The starting design is a 63-residue minibinder with three helices, set against a heme oxygenase from Cytophagaceae. All structures and binding outcomes described here are computed, and none has been measured.

Target sequence: MLLDKIKQQTAENHAAMENSNLMKPVMNRELNLESYRKILIKFYGFFQPLENSIHRFTDILNYLPDLETRRKSSTIKEDLQRLGYKSEINLCTDLPEITTSSQAMGCLYVMEGSTLGGRMISRIIKESLLIEMDSGVSFFSGYGEETGKKWKLFCEALKEYSLAANDDNTIINAANETFIKFKNWVESEPNDL

Starting binder sequence: MIGIFFVLFLIHLTFSPDDWEEFFREFDREDDDDDDDGMSSDDDIRMILRIFRRILRRRRRRR

The two are predicted to dock like this:
Amino acid sequence: MLLDKIKQQTAENHAAMENSNLMKPVMNRELNLESYRKILIKFYGFFQPLENSIHRFTDILNYLPDLETRRKSSTIKEDLQRLGYKSEINLCTDLPEITTSSQAMGCLYVMEGSTLGGRMISRIIKESLLIEMDSGVSFFSGYGEETGKKWKLFCEALKEYSLAANDDNTIINAANETFIKFKNWVESEPNDL
Amino acid sequence: MIGIFFVLFLIHLTFSPDDWEEFFREFDREDDDDDDDGMSSDDDIRMILRIFRRILRRRRRRR
């Protein structure tokens, strides 16, 4: 079944992304406003163009009709603005290839899966920065109390897509490419050019 | 360094979507109890492991 295979076959790249230097201040409780803004800037630079590429594939809506209500990269920019950052944000150009809806679903698996860890990260951010409510933490807070339900609905959609498309290797490869390219992006220095 | 991401990753490998839904119900209850002060990372890990063990025990009973 795809859901078990994708978890197992993306595990190494998932762990590698989570161990990135960008996220260490969160883990070490050494997060300050500067390091938190860096996290948001890097996340926006990757999630925004990836989101745009995914949303071109409107046949996803046959399986996930609530896509428009799901977490948006614009939330990252809103969080940055609330934290006093209004400068331009560099966008990643070395993105996963998305030329089919199977590739889009694989990338979306990573984006939606990140909401699970985001709930814990949002707690750490609030504690470290003494941010009350979700001001400046909207992206990582994700779906709040709906996080489990949104993930379950996504997994049902992915399972239905898998049965109809019979293209599981493409989905898994796209998910792995997302983890790999995201890690490369967060580990890169800002490009002056 | 062993931290919260390693624990969440182990949980991710083990949990079905139903397990995740149950996890966040429990997490939301315990998170409300822990909002009072600046807690250590050890408290976060202990809470998550407590919930994880609770869910695994329920899974074994349901089979």
């Amino acid at each position: 079944m795809l859901l078990d295979k994708i978890k197992q076959q993306t595990a190494e790249n998932h762990a590698a992304m989570e161990n990135s230097n960008l996220m260490k201040p969160v883990m070490n409780r050494e997060l300050n406003l500067e390091s938190y803004r860096k996290i948001l800037i890097k996340f926006y630079g990757f999630f925004q163009p990836l989101e745009n590429s995914i949303h071109r594939f409107t046949d996803i809506l046959n399986y996930l009709p609530d896509l428009e209500t799901r977490r948006k990269s614009s939330t990252i920019k809103e969080d940055l603005q609330r934290l006093g950052y209004k400068s331009e944000i560099n966008l990643c150009t070395d993105l996963p290839e998305i030329t089919t809806s199977s590739q889009a679903m694989g990338c979306l698996y990573v984006m939606e899966g990140s909401t699970l860890g985001g709930r814990m990260i949002s707690r750490i951010i609030k504690e470290s920065l003494l941010i009350e409510m979700d001001s400046g933490v909207s992206f990582f807070s994700g779906y709040g109390e709906e996080t489990g339900k949104k993930w379950k609905l996504f997994c049902e959609a992915l399972k239905e897509y898998s049965l109809a498309a019979n293209d599981d290797n493409t989905i898994i490869n796209a998910a792995n490419e997302t983890f790999i390219k995201f890690k490369n992006w967060v580990e890169s220095e800002p490009n002056d050019l | 360094m062993i931290g919260i991401f390693f624990v969440l990753f182990l949980i991710h490998l083990t949990f079905s979507p139903d397990d995740w839904e149950e996890f966040f119900r429990e997490f939301d209850r315990e998170d409300d109890d822990d909002d009072d002060d600046g807690m250590s990372s050890d408290d976060d890990i202990r809470m998550i492991l407590r919930i994880f063990r609770r869910i695994l025990r329920r899974r074994r009973r349901r089979r």

The binder's first helix lays I4, F5, L8, F9 and H12 across a largely helical surface that includes target A11, H14, A15, M27, M120 and I124. In the following loop, binder F15 forms a backbone hydrogen bond with target K7. The second helix sets W20, F23, F24 and F27 against the region around target L116, M120 and W151, while its acidic residues form salt bridges with target K152, R119 and R123. The third helix reaches target R123 through D44 and M47. Each round changes the current lead, initially this design, and is compared with it.

The first round tests F5→H, which appears inconsequential for predicted binding. In the binder's first helix, F5 lies against target E18 and M27, whereas histidine keeps only the M27 contact. A smaller, more polar ring seems adequate in this setting, but the swap is not retained.

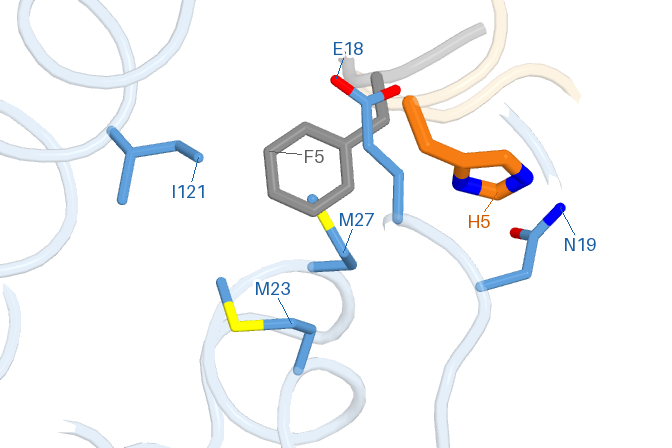
F5→H is shown near target E18, M23 and M27, with the old side chain in gray, the new one in orange and target residues in blue. Each close-up shows one of several predicted models, with close polar atoms joined by dashes; the text goes by what most predictions agree on, which may be fewer bonds.

After D31→N, in the second helix, computed binding is about the same. The aspartate's salt bridge with target R123 becomes a hydrogen bond from asparagine. This suggests that a neutral polar partner serves the arginine about as well as a charged one. The lead keeps D31.

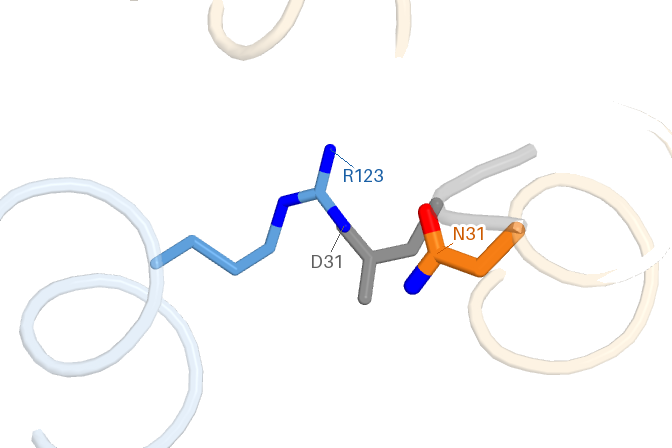
The D31→N swap is shown with target R123.

Carrying M39→I, the binder is expected to attach with roughly equal firmness. This loop residue only grazes target R29 and E127 with either side chain, so a change in its shape probably has little to act on. Methionine stays.

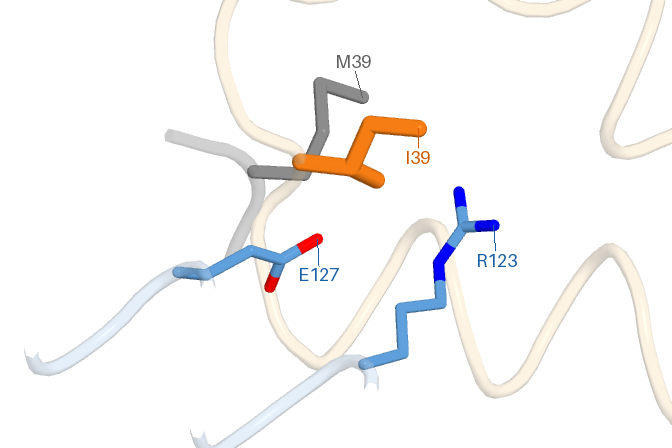
Binder position 39 is shown for M39→I, alongside target R123 and E127.

The next round tries F15→L, and the prediction places it level with the current lead. Both residues hydrogen-bond to target K7 through the backbone, an interaction that needs no aromatic ring. The swap is not taken up.

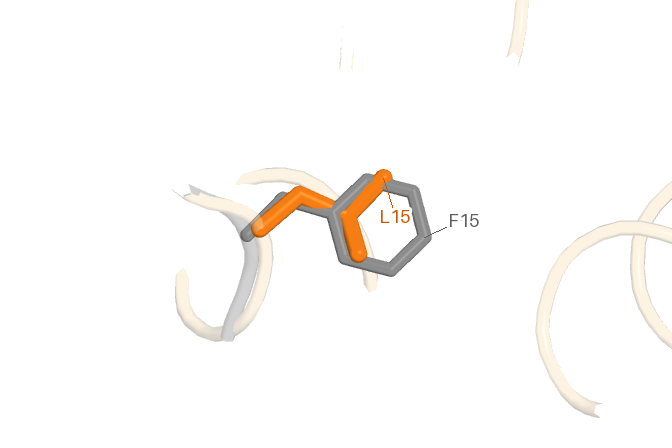
F15→L is shown with no target residue close enough to be drawn.

F9→L, in the first helix, looks binding-neutral in the model. Phenylalanine covers target A11 and A15, while leucine reaches only A15. The smaller hydrophobic group apparently suffices against these short side chains, and the lead is unchanged.

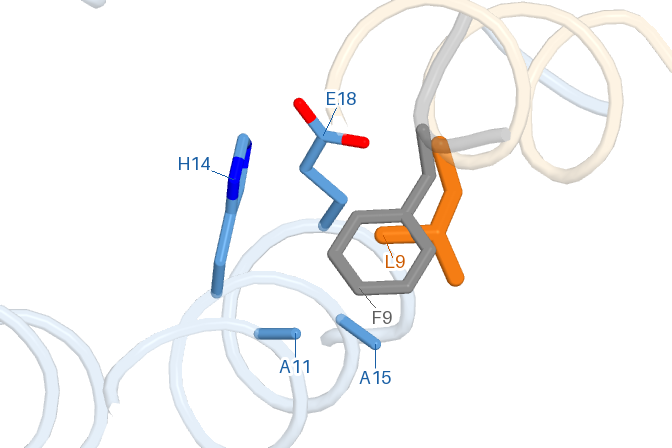
F9→L is shown beside target A11, H14, A15 and E18.

The M1→L variant is essentially no different from the current lead in predicted binding. Neither residue at the binder's N-terminus makes lasting contact with the target, which is consistent with the result. The starting design remains the lead.

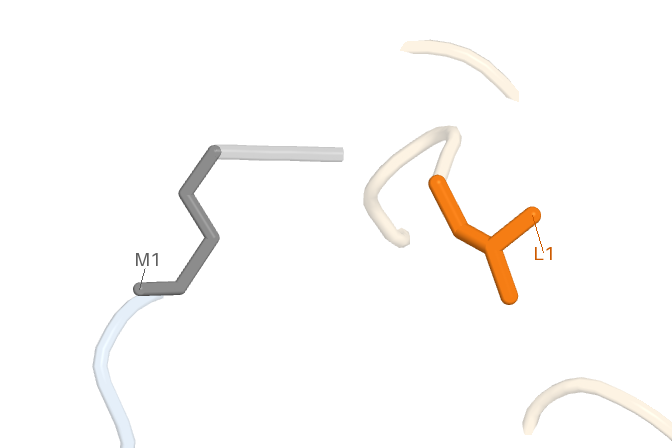
M1→L is shown with the old binder laid onto the new pose and no target residue near enough to draw.

D44→Y, in the third helix, appears favorable to predicted binding. The aspartate forms salt bridges with target R29 and R123, but it also sits near the like charge of target E127. Tyrosine gives up those bridges, rests against target M120, R123 and I124, and hydrogen-bonds to the backbone of M120. Elsewhere, binder L8 meets target G117, binder F24 meets target G148, and binder S41 gains a hydrogen bond to target E127.

The site plausibly suits tyrosine because its ring can cover nonpolar surface while its hydroxyl finds a polar partner. Relief of the repulsion from E127 may also contribute. This variant becomes the current lead.

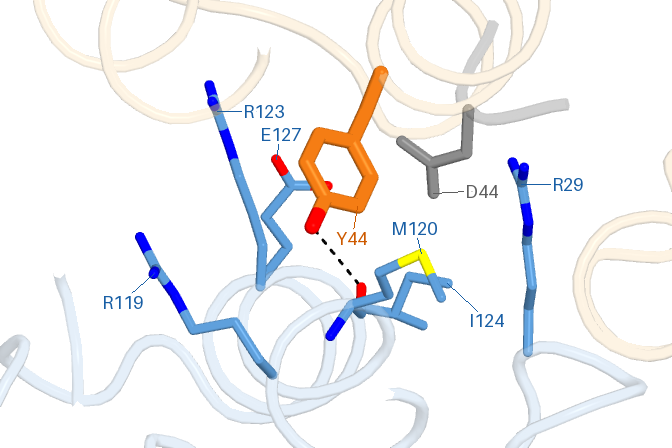
D44→Y is shown among target R29, M120, R123, I124 and E127.

F15→L is then tested in the Y44 background, and modelled binding is again about the same. The backbone hydrogen bond to target K7 persists. The contacts of binder L8 with target G117 and binder S41 with target E127 disappear, as does a like-charge approach between binder D32 and target E145. These changes are either minor or offsetting, and the lead keeps F15.

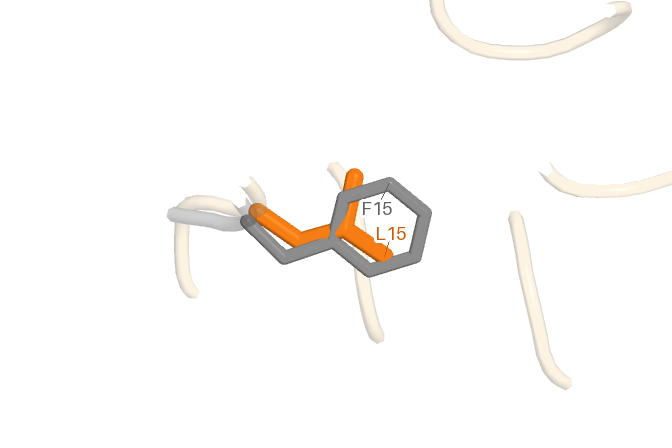
F15→L is shown in this background, with no target residue within drawing range.

Carrying E21→V, the binder is predicted to attach more firmly. In the second helix, glutamate lies against target G148 and K152 and forms a salt bridge with the lysine. Valine touches the same residues without the bridge. Binder F5 also gains contact with target V26, while binder F24 leaves target G148 and binder D32 moves away from the like charge of target E145.

Glycine leaves the target's backbone accessible, and lysine has a long hydrocarbon stem, so a compact nonpolar group may fit here better than a carboxylate that prefers to stay hydrated. V21 is carried forward.

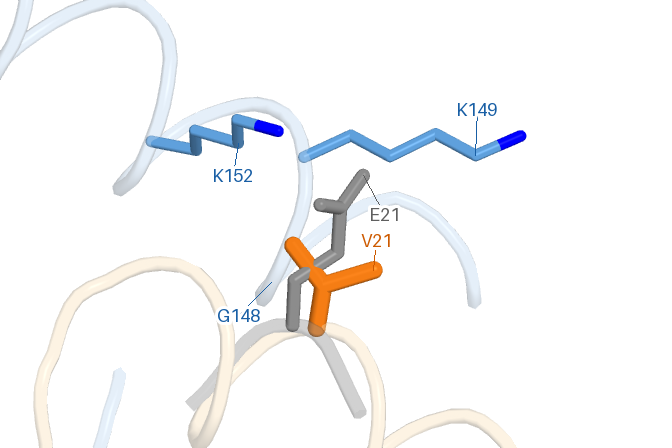
E21→V is shown against target G148, K149 and K152.

The following round makes V21→D, which the calculation places below the current lead. Aspartate still touches target G148 and K152 and restores the salt bridge. Binder M39 gains contact with target R123, and binder F5 loses target V26. Both acidic residues have now fared worse than valine despite pairing with the lysine, which suggests that nonpolar contact is worth more here than charge pairing. Valine stays.

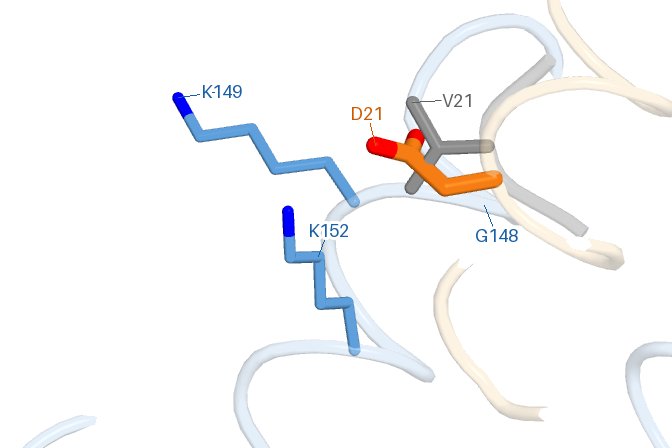
V21→D is shown next to target G148, K149 and K152.

F5→M and L13→F, made together in the first helix, seem to hurt predicted binding. In the current lead, F5 fills a broad patch formed by target E18, M23, V26, M27 and I121. Methionine leaves all of these and touches target N19 instead. At position 13, leucine only skims target K7 and A11, whereas phenylalanine settles against A11. Binder I4 picks up target M27, and binder F27 loses target M120.

Vacating the largely hydrophobic patch is a plausible cause, and the earlier tolerance of histidine would fit a preference for a ring at position 5. The swaps are not tested separately, however, so neither can be assigned the loss. Both are discarded.

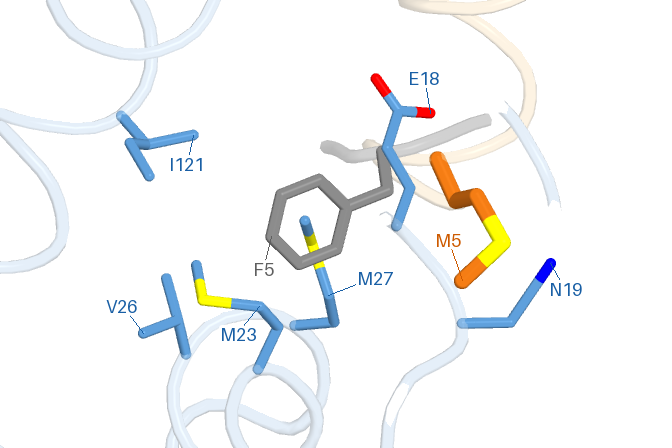
F5→M is shown with target E18, N19, M23, V26, M27 and I121.

The F15→E variant is a weaker binder than the current lead in the model. The backbone hydrogen bond to target K7 is lost and the binder shifts on the target. Binder I4 separates from target I124, and binder F5 from target E18 and M23. New contacts link binder D18, M39 and S41 to target K152, R29 and M27, respectively, but apparently do not compensate.

Since leucine preserves the hydrogen bond and glutamate does not, a hydrophobic side chain may help hold this loop in position. The lead retains F15.

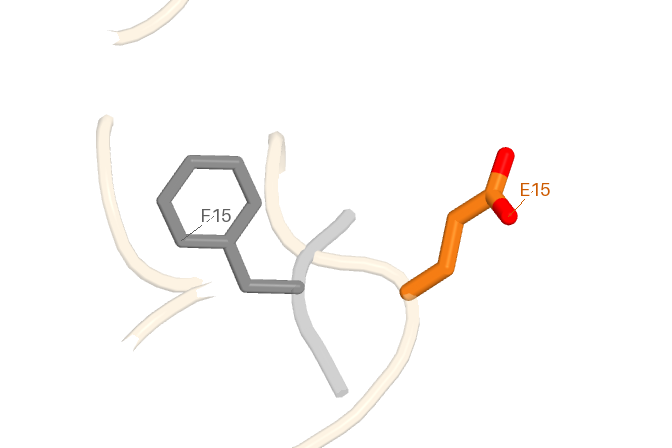
F15→E is shown with the old binder laid onto the new pose and no target residue close enough to appear.

The pairing of L8→Y and L13→Q in the first helix appears favorable to computed binding. L8 touches target G117 and M120, and tyrosine extends that contact to target H14, E18 and L116. Glutamine, like the leucine it replaces, only brushes target K7 and A11. Binder F27 loses its contact with target M120.

The tyrosine's wider reach is the more visible change, but a polar residue may also suit the marginal position 13 better than leucine. This round cannot separate the two effects. Both swaps enter the current lead.

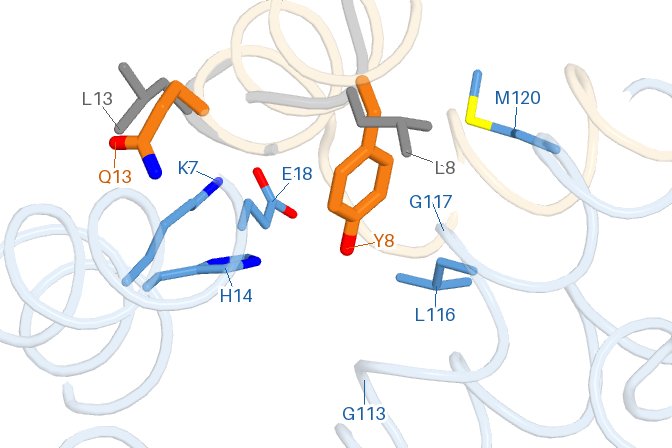
L8→Y and L13→Q are shown with target K7, H14, E18, L116, G117 and M120.

After V21→S, predicted binding is weaker. Valine rests against target G148, K149 and K152, and serine trades those contacts for a hydrogen bond to the backbone of G148. Serine is uncharged, so the preference for valine seems to involve nonpolar bulk as well as the absence of an acid. V21 is kept.

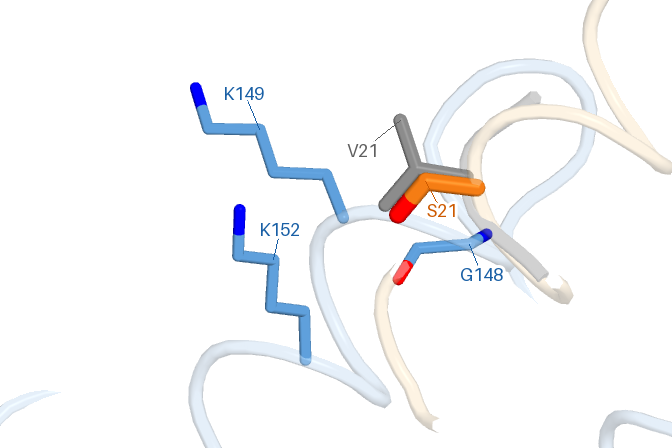
V21→S is shown facing target G148, K149 and K152.

Carrying I2→P and G3→N, the binder is expected to hold the target more firmly. Position 2, in the N-terminal loop, stays clear of the target with either residue. Asparagine at position 3 reaches target M27, which glycine does not. That contact may help, and both swaps could restrict a flexible end of the chain, but their separate contributions are unknown. The pair is carried forward.

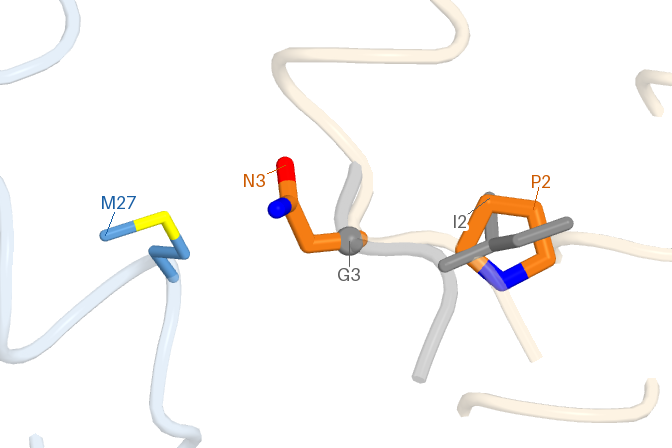
I2→P and G3→N are shown with target M27.

Y8→I is modelled as level with the current lead. Tyrosine touches target H14, E18, L116, G117 and M120 and, in this lead, hydrogen-bonds to the backbone of target G113. Isoleucine covers a smaller area comprising target G117, M120 and I121. Binder F27 and I48 both gain contact with target M120, while binder I4 loses target I121.

The tyrosine's reach and hydrogen bond therefore seem dispensable, perhaps because neighboring side chains close in around M120. This also cautions against crediting tyrosine alone for the earlier gain with L13→Q. The lead keeps Y8.

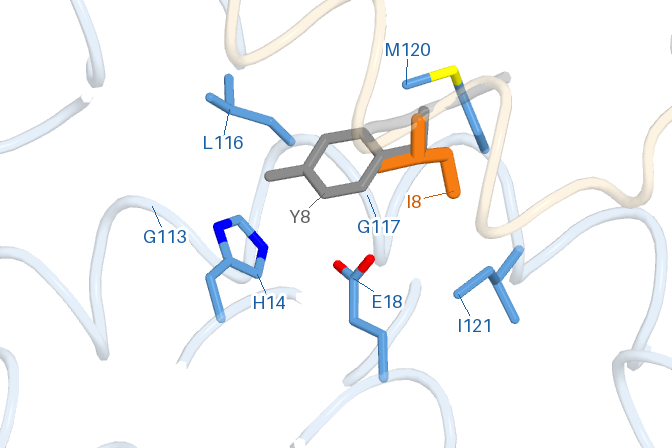
Y8→I is shown among target H14, G113, L116, G117, M120 and I121.

S16→T seems neutral for predicted binding. The residue lies in the loop before the second helix, and neither serine nor threonine engages the target consistently. The added methyl group probably has nothing to meet, and the swap is not adopted.

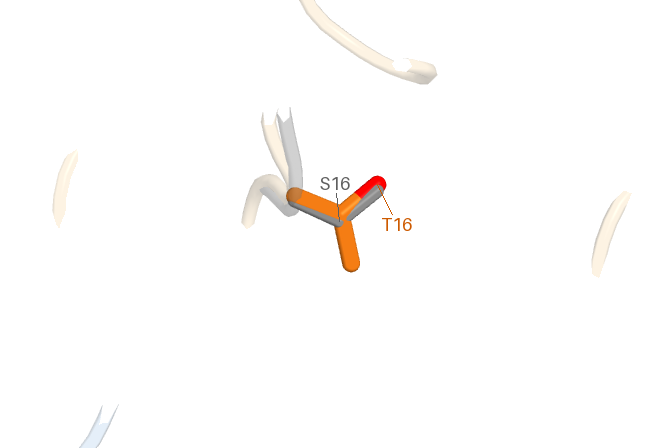
S16→T is shown with no target residue near enough to include.

The variant combining Y8→I, F15→L, W20→M and D35→G is a stronger predicted binder than the current lead. Isoleucine again replaces the tyrosine's broad contact and hydrogen bond with a compact fit against target G117, M120 and I121. L15 preserves the backbone hydrogen bond to target K7. In the second helix, methionine keeps the tryptophan's contacts with target L116 and W151 but leaves target M120, which binder F24 now touches. Loop position 35 stays away from the target throughout.

Binder H12 exchanges its close contact with target K7 for a backbone hydrogen bond, binder P17 gains target L3, and binder I4 loses target I121. Y8→I and F15→L are each neutral alone in earlier rounds, so the gain may come from W20→M, D35→G or the combination. Smaller hydrophobic residues might let the helices settle more closely, but no variant isolates that effect. All four swaps are kept.

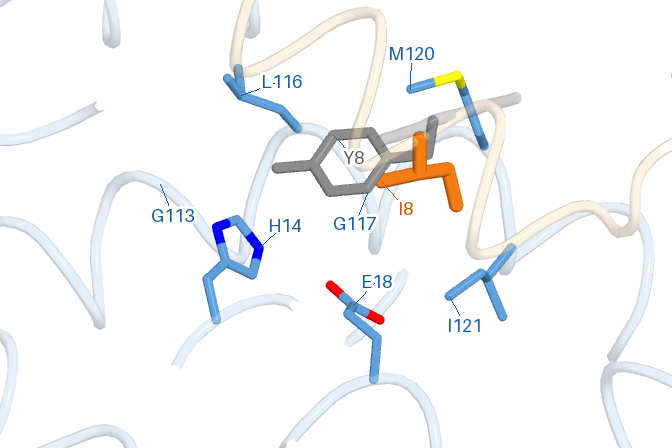
Y8→I is shown with target H14, E18, L116, G117, M120 and I121.

This last variant is the best design overall. Its predicted binding is far better than that of the start, and its interface is modelled with confidence. Relative to the start, it carries I2→P, G3→N, L8→I, L13→Q, F15→L, W20→M, E21→V, D35→G and D44→Y.

Final binder sequence: MPNIFFVIFLIHQTLSPDDMVEFFREFDREDDDDGDDGMSSDDYIRMILRIFRRILRRRRRRR

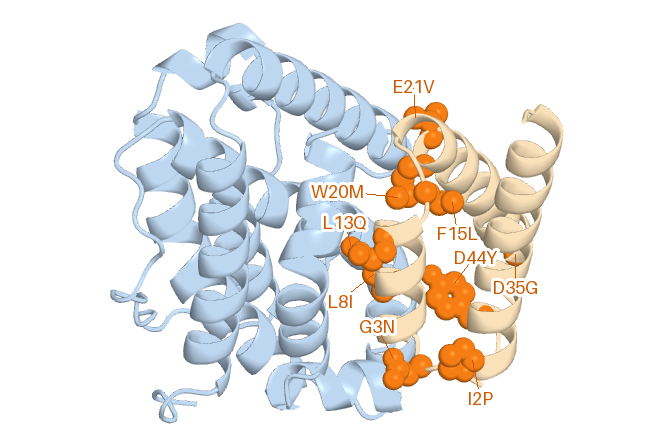
The final complex is shown with the target in pale blue, the binder in pale orange and side chains that differ from the start as orange spheres.

The predictions favor a binder that surrounds target M120 with hydrophobic side chains, here I8, F23, F24, F27 and I48, and covers target L116 and W151 with a residue such as M20. The clearest individual preferences are tyrosine at binder position 44, beside target R123 and I124, and a compact nonpolar residue at position 21, against target G148 and K152. A ring at position 5 appears to suit the patch around target M27, and position 8 accepts either tyrosine or isoleucine. Phenylalanine or leucine at position 15 preserves the backbone hydrogen bond to target K7.

Binder D18, D28 and D31 pair with target K152, R119 and R123, respectively, although asparagine does as well at position 31. The predictions disfavor acidic residues at positions 15, 21 and 44, serine at position 21, and the combination of M5 with F13. Conservative swaps at the peripheral positions 1, 16 and 39 offer little. On this target, a salt bridge is not in itself a reason to keep a residue: at positions 21 and 44, predicted binding improves when it gives way to a well-fitted uncharged side chain.